Scientist: The target is a YecA family protein from Gammaproteobacteria: MIKDEKMPLDFDECCNQMLEFGYEVSPSELHGLLSGVVCTGLKIRPDSIITLVLKHVDAETCSERNSETILAMYAFIEREMFSSDSSYTLFLPYDELDLSQRIRCLAAWCQGFLVGFGTASGQRKISNFSPETEEALKDIVNIANLSDDFSTEDDEANEGAYAELVEYLKVAVLLMSSELLAAIKRDD

The starting design is a 63-residue minibinder: MKKPTLKERFKFSPEFFKLAERFAKGYAEYLKSSDPKIRKLAKEFFEFLRSFPRNVLKKFIKK

Predicted structure:
């Protein structure tokens, strides 16, 4: 049984390792960035993946340990997104973290996703998206801009709202991926 | 006071979200159907799924 393609680190371990890039870069943003690239179906070499990440975090070099983690995360995302028998899951903090901070990570995930998706779709020279993909992207933009100021008093409702956004994002990414992979086949 | 919609009643069901993920992974195949009713139903189901974030975003975006 081959099960060595799991997330290489848990969220807290990844936070600690990513201190090399500075405290402002979250594992959620990195996962979003890589998910955006995978979503387009772009065939991309490992060194190009590392270059894309380094450009995003404004770093000149990356340790071998971080390079290995980034590439393992990318491979895991590919397997989850493309395999018919795997779930695709966003990389987000544990539920015990304050909701405001979890919302910031979710927004960061969306911001990373849009950068990765935009870069990779440009390299694929995609000029048109389906209406459904365009609407999904608009939803992701809106979530990326969501304020973390939940001034309502109903914490249970706010937790439910967060969960709905997370579940929707999974579906939206998978739908866009399905369409973009099909477009590659038609271009042959 | 509003009655919960079917959508709101299912928002945390593990089985529903597993179905939605499988649907999403196969979306392009549904759009290849020669039957326009199937293509329309697939698009309508995605629009139904978009109702989940729409309600959340409306609540937290003051107008």
């Amino acid at each position: 049984m081959i099960k060595d393609e799991k997330m290489p680190l848990d969220f807290d371990e990844c936070c600690n390792q990513m201190l090399e890039f500075g405290y402002e870069v979250s594992p959620s943003e990195l996962h979003g960035l890589l998910s955006g690239v995978v979503c387009t179906g772009l065939k991309i070499r490992p060194d190009s993946i590392i270059t894309l990440v380094l450009k995003h975090v404004d770093a000149e070099t990356c340790s071998e340990r971080n390079s290995e983690t980034i590439l393992a995360m990318y491979a895991f995302i590919e397997r989850e997104m493309f395999s018919s028998d795997s779930s695709y899951t966003l990389f987000l903090p544990y539920d015990e973290l304050d909701l405001s901070q979890r919302i910031r990570c979710l927004a960061a995930w969306c911001q990373g996703f849009l950068v990765g998706f935009g870069t990779a779709s440009g390299q694929r020279k995609i000029s048109n998206f389906s209406p459904e993909t365009e609407e999904a992207l608009k939803d992701i933009v809106n979530i990326a801009n969501l304020s973390d100021d939940f001034s309502t008093e109903d914490d249970e409702a706010n937790e439910g709202a967060y969960a709905e956004l997370v579940e929707y994002l999974k579906v939206a990414v998978l739908l866009m991926s399905s369409e973009l992979l099909a477009a590659i086949k038609r271009d042959d | 006071m509003k009655k919960p919609t079917l959508k709101e009643r299912f928002k945390f069901s593990p089985e529903f979200f597993k179905l939605a993920e499988r649907f999403a992974k196969g979306y392009a195949e549904y759009l290849k159907s020669s039957d326009p009713k199937i293509r329309k139903l697939a698009k309508e189901f995605f629009e139904f799924l978009r109702s989940f974030p729409r309600n959340v975003l409306k609540k937290f975006i003051k107008k």

Where does it sit?

Colleague: On a mostly helical surface. Binder helix 2 lies against the target's E167, V171, L174, L175 and S178, while helix 3 and the following loop run from E132 past Y168 to F150. Residues numbered 80 and above are the target's; lower numbers are the binder's. Every structure and binding outcome here is computed, not measured.

Scientist: Is the predicted effect of F46Y on affinity positive, negative, or null?

Colleague: Negative. In helix 3, tyrosine keeps phenylalanine's packing on E132 and L175 and adds a hydrogen bond to Y168. Perhaps that bond doesn't repay the cost of taking a hydroxyl out of water.

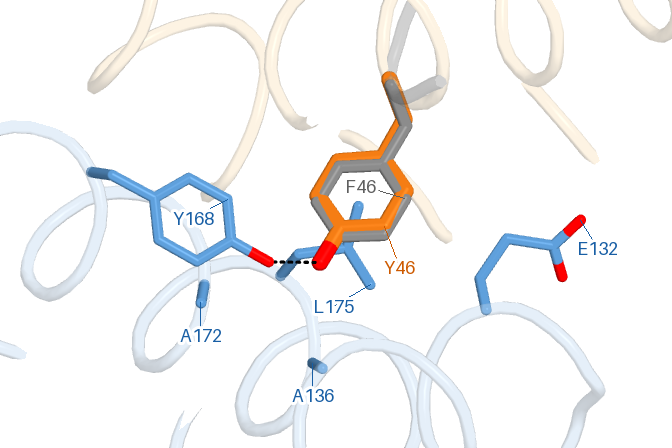
F46Y near target E132, Y168 and L175, with the old side chain gray, the new one orange and target residues blue. These views use one predicted model apiece and draw its polar contacts as dashes; the discussion ignores those that don't recur across predictions.

Scientist: Briefly: F17L, L49V, P53E and predicted binding?

Colleague: They impair it badly. F17 in helix 2 rests on E167; in helix 3, P53 rests on Y168 and L49 grazes Y168 and V171. The mutant has no reliable pose, and the blame can't be divided.

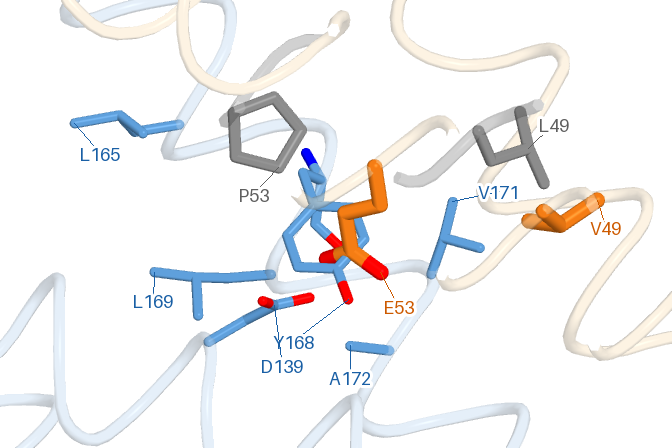
P53E and L49V overlaid on the earlier pose, near target D139, Y168 and V171.

Scientist: Does the E21K mutant lose predicted affinity?

Colleague: Yes, it does. This helix 2 glutamate lies on L174, close to the like-charged E167. Lysine adds contact with V171 but approaches K170, probably exchanging one repulsion for another.

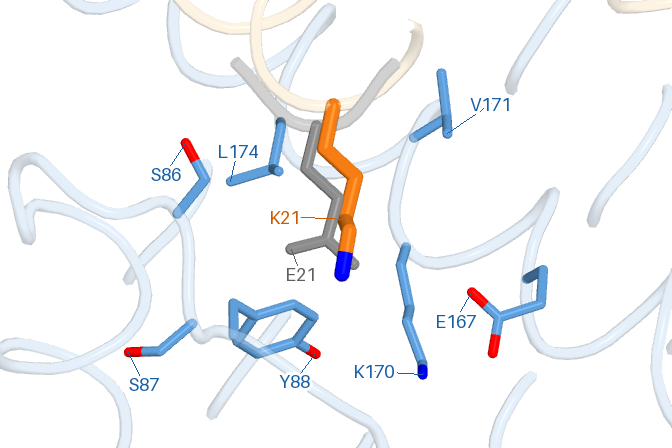
E21K among target E167, K170, V171 and L174.

Scientist: Is F17Y expected to be positive, negative, or null?

Colleague: Essentially null, so it isn't kept. The ring still lies on E167, and the new hydrogen bond to E164 brings no evident benefit.

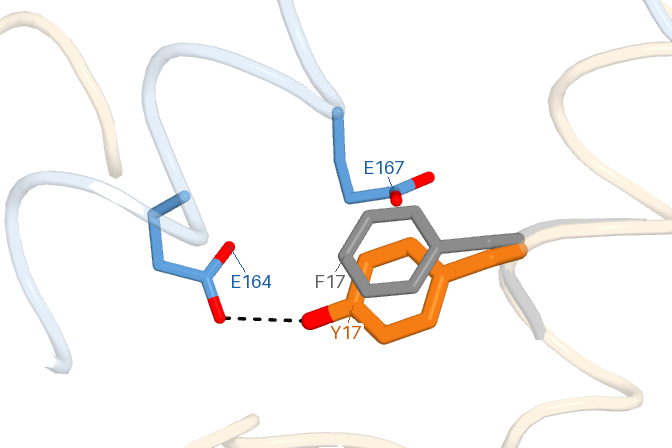
F17Y beside target E164 and E167.

Scientist: What do F17Y, F46Y and L57A together do to predicted binding?

Colleague: They weaken it greatly. Y17 stays on E167, and Y46 again bonds to Y168. In helix 3, L57 packs against N142 and L146, whereas alanine only brushes L146 and L165. Since the tyrosines separately cost less, I suspect that lost packing, though L57A isn't isolated.

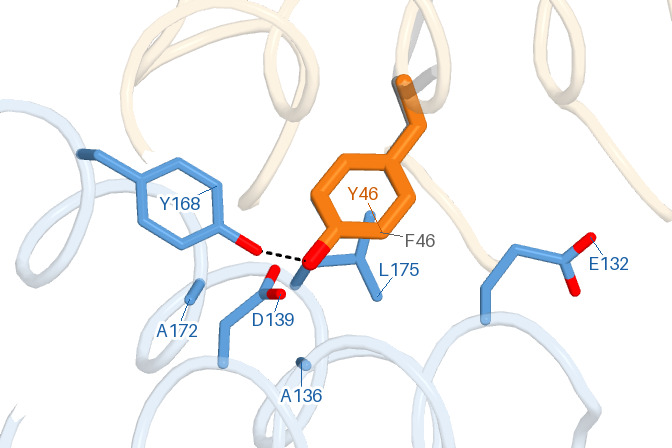
F46Y in the triple mutant, near target E132, Y168 and L175.

Scientist: Does V56S cost predicted affinity?

Colleague: No, it gains affinity and becomes the current lead. In helix 3, valine sits against A161, E164 and L165. Serine keeps the A161 and L165 contacts and hydrogen-bonds to E164, while binder F60 reaches L146 and L165. A small hydroxyl probably suits that carboxylate and allows closer seating.

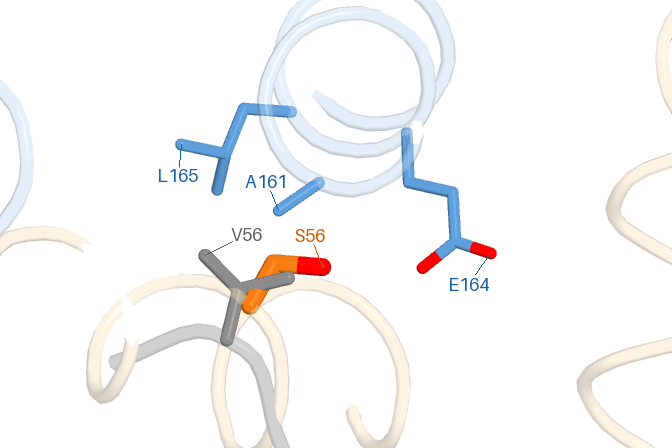
V56S beside target A161, E164 and L165.

Scientist: Is the modelled effect of K11E, E21V and F60A positive, negative, or null?

Colleague: Strongly negative, with no dependable pose. Loop residue K11 has no steady contact, and E21 lies on K170 and L174. F60, in the terminal loop, fills a largely hydrophobic pocket including I103, L146, F150 and Y162. Emptying it is a plausible cause, but the mutations come together.

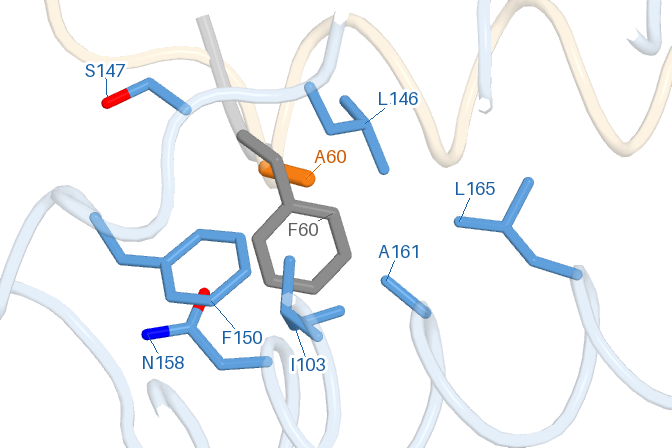
F60A among target I103, L146, F150 and L165.

Scientist: Briefly: K7V, G26T, S56R and expected binding?

Colleague: They impair it severely, leaving no credible pose. K7 in helix 1 lacks a steady partner, and G26 in helix 2 just grazes S178. Arginine may be too bulky for S56's place against A161 and L165, though any of these could contribute.

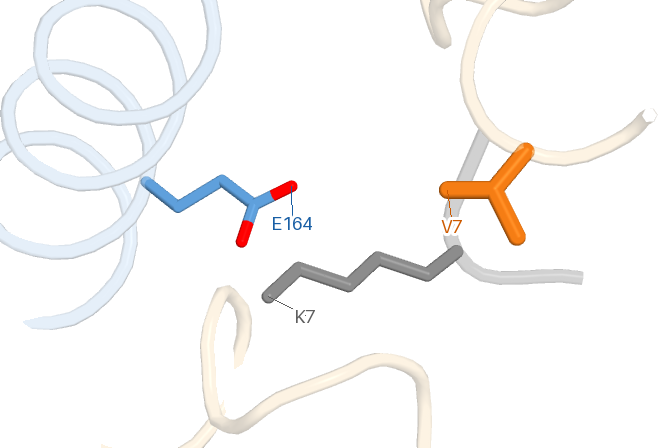
K7V overlaid on the earlier pose, near target E164.

Scientist: Does the F46H mutant lose affinity in the prediction?

Colleague: Yes, a great deal. In the current lead, F46 touches E132, Y168 and L175. Histidine loses Y168, as does binder R50. A smaller, polar ring seems a poor fit here.

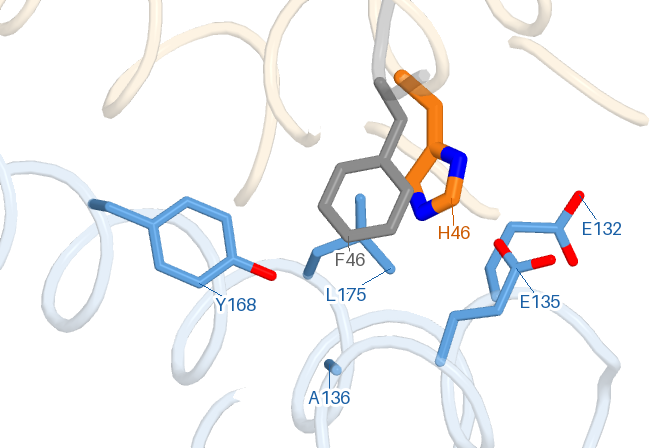
F46H near target E132, Y168 and L175.

Scientist: Is K7F predicted to be positive, negative, or null?

Colleague: Negative. Neither side chain holds a steady target contact. Elsewhere R50 leaves Y168 and L49 meets it, but the contacts don't explain the decline.

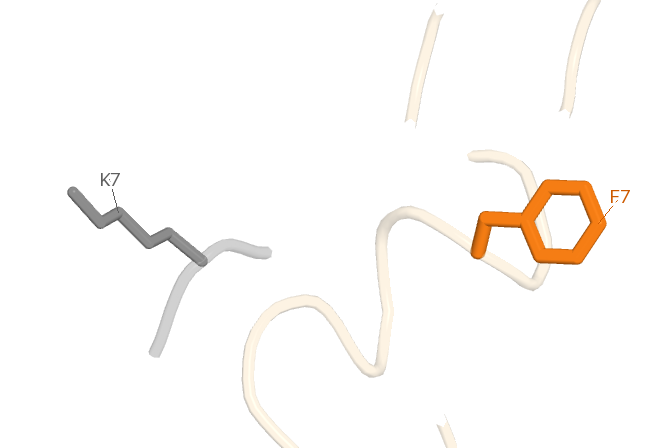
K7F with the old binder overlaid on the new pose and no target residue close enough to draw.

Scientist: Briefly: A28E and modelled binding?

Colleague: It impairs it sharply. A28 in helix 2 sits against S178 and bonds to it through the backbone. Glutamate meets E179 and A182 instead, and both it and binder Y27 lose their backbone bonds to S178. Charge repulsion from E179 and extra bulk are likely causes.

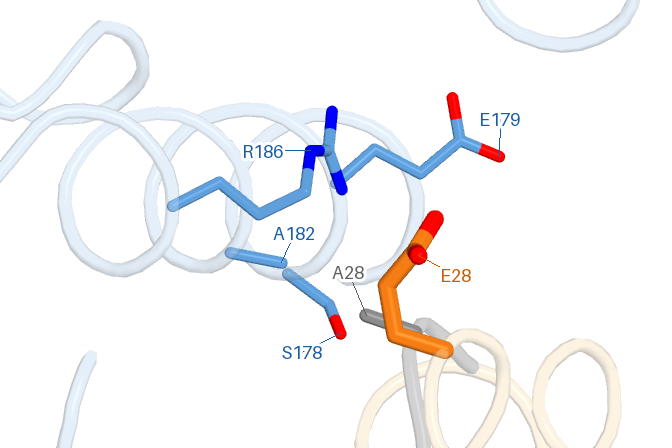
A28E near target S178, E179 and A182.

Scientist: Does K25E lower predicted affinity?

Colleague: Yes, greatly. From helix 2, lysine hydrogen-bonds to the backbone of E80, S83 and S86. Glutamate keeps the L174 and S178 contacts, but of those backbone partners retains only S86. The site probably wants an amine, which can donate to carbonyl oxygens as a carboxylate cannot.

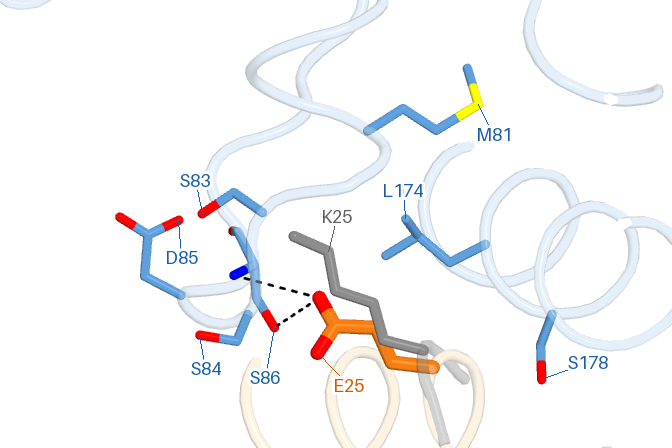
K25E beside target S83, S86, L174 and S178.

Scientist: Is the computed effect of F10Y, F46H and F60L positive, negative, or null?

Colleague: Strongly negative. In helix 1, tyrosine reaches A163, where F10 has no steady contact. H46 again misses Y168, and leucine at 60 gives up F150, Y162 and L165. F46H is very costly alone, so the others' share is unclear.

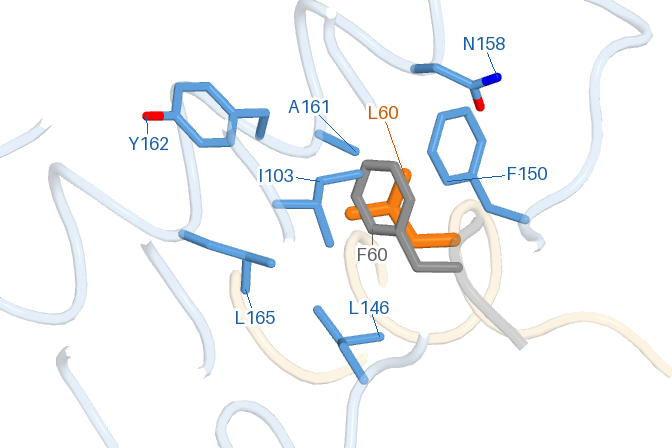
F60L among target I103, L146, F150 and Y162.

Scientist: Briefly: F46L and predicted binding?

Colleague: It impairs it heavily. Leucine keeps E132 and L175 but, like histidine, loses Y168. Hydrophobicity alone seems insufficient: with tyrosine also falling short, the position appears to prefer a large, nonpolar aromatic ring.

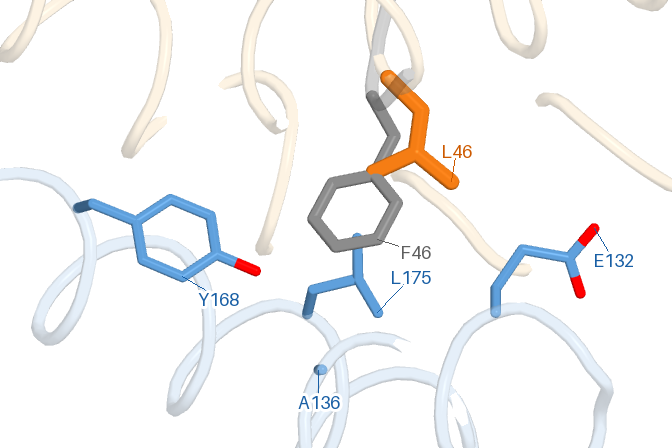
F46L near target E132, Y168 and L175.

Scientist: Does the mutant with K25G, L57S and I61Y lose expected affinity?

Colleague: Yes, drastically, and no trustworthy pose emerges. Glycine removes K25's amine, and serine removes the bulk that L57 sets against N142, I143, L146 and L165. Loop residue I61 has no steady contact. Either of the first two could matter, but none is isolated.

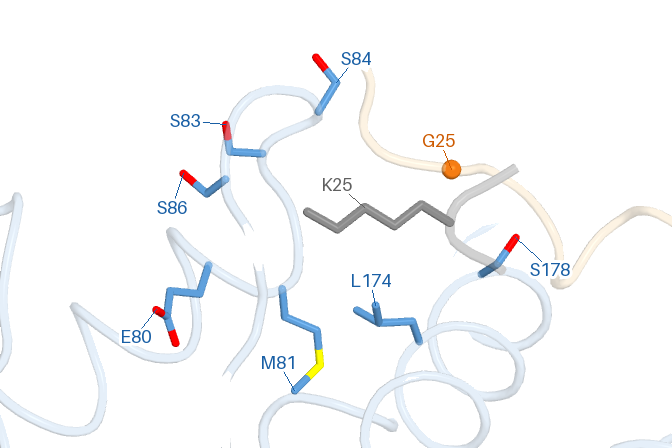
K25G overlaid on the earlier pose, near target E80, S83 and S86.

Scientist: Are E21M, L31K and L57M together predicted to be positive, negative, or null?

Colleague: Positive, making this the current lead. M21 removes the charge near E167 and extends the packing on K170 and L174 to S86, Y88 and V171. In helix 2, L31 hardly reaches E179, whereas lysine forms salt bridges with E132 and E179. M57 keeps N142, I143 and L146 but drops L165. A neutral chain between opposite charges and a cation between acids both make sense, though no single mutation can take the credit.

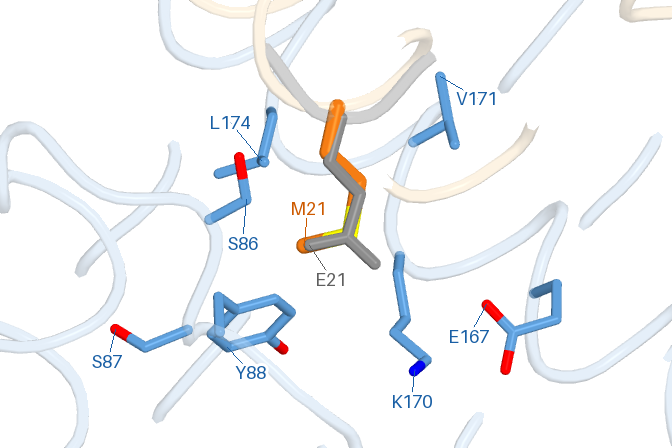
E21M among target Y88, E167, K170, V171 and L174.

Scientist: Briefly: F52W, P53V, I61L and modelled binding?

Colleague: They impair it. In helix 3, tryptophan adds E167 to F52's contact with E164, and valine adds D139 to P53's contact with Y168. Position 61 shifts from grazing the loop around F150 to grazing L146. Meanwhile binder A20 and M21 lose V171, so added bulk may unseat helix 2.

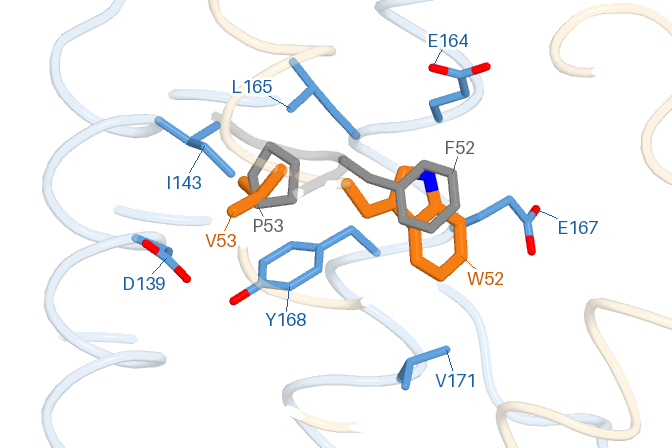
P53V and F52W near target D139, E164, E167 and Y168.

Scientist: Does combining A20L, P53L and K63F cost predicted affinity?

Colleague: Yes, affinity falls. In helix 2, L20 touches V171 as alanine does, but M21 loses that contact. L53 adds D139 to Y168. Terminal K63 has a salt bridge and backbone bond to D149 and packs on F150 and S151; phenylalanine keeps none of this. That loss may matter, although it isn't isolated.

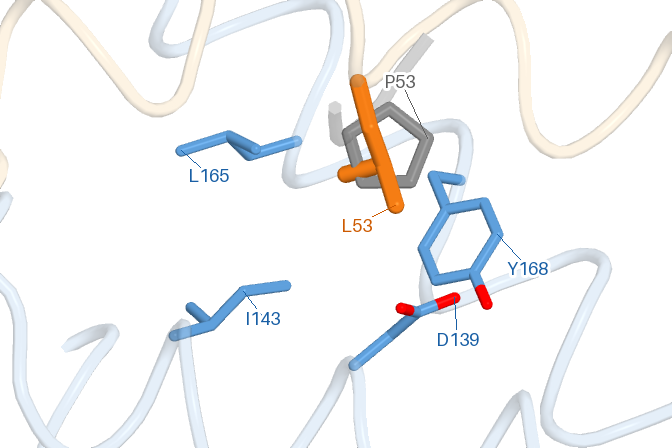
P53L near target D139, I143 and Y168.

Scientist: Which design is best overall?

Colleague: The one carrying V56S, E21M, L31K and L57M. It is predicted to bind better than the start, with a confidently modelled interface: MKKPTLKERFKFSPEFFKLAMRFAKGYAEYKKSSDPKIRKLAKEFFEFLRSFPRNSMKKFIKK

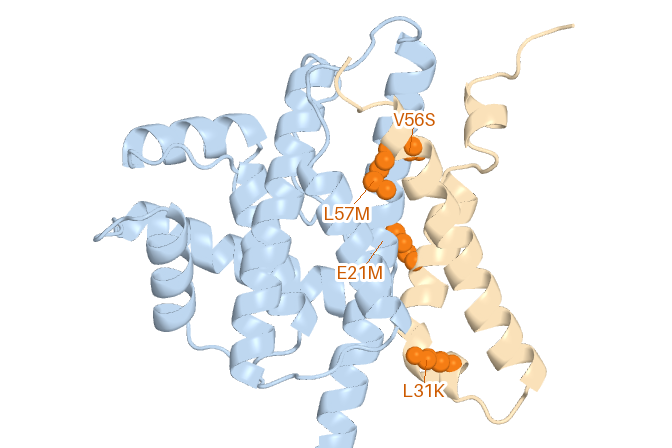
The final complex, with the target pale blue, the binder pale orange and side chains that differ from the start as orange spheres.

Scientist: So what does this target want from a binder?

Colleague: Judging from single mutations, the predictions favor phenylalanine at 46 near L175, lysine at 25 for the backbone around S83, alanine over glutamate at 28 against S178, and a small hydrogen-bond donor at 56 beside E164. Position 17 accepts phenylalanine or tyrosine.

Less certainly, from combined mutations, they favor a neutral, flexible chain at 21, lysines at 31 and 63 facing acids, leucine or methionine at 57, and phenylalanine filling the pocket at 60. The binder also retains A24 on V171, L174 and L175, Y27 against E132 and S178, and R50 paired with E135 and D139, though these are never varied.

The predictions disfavor acids at 25 or 28, lysine at 21, and smaller or more polar side chains at 46. Shrinking 57 or 60 and replacing P53 also look risky, although those changes appear only in combinations.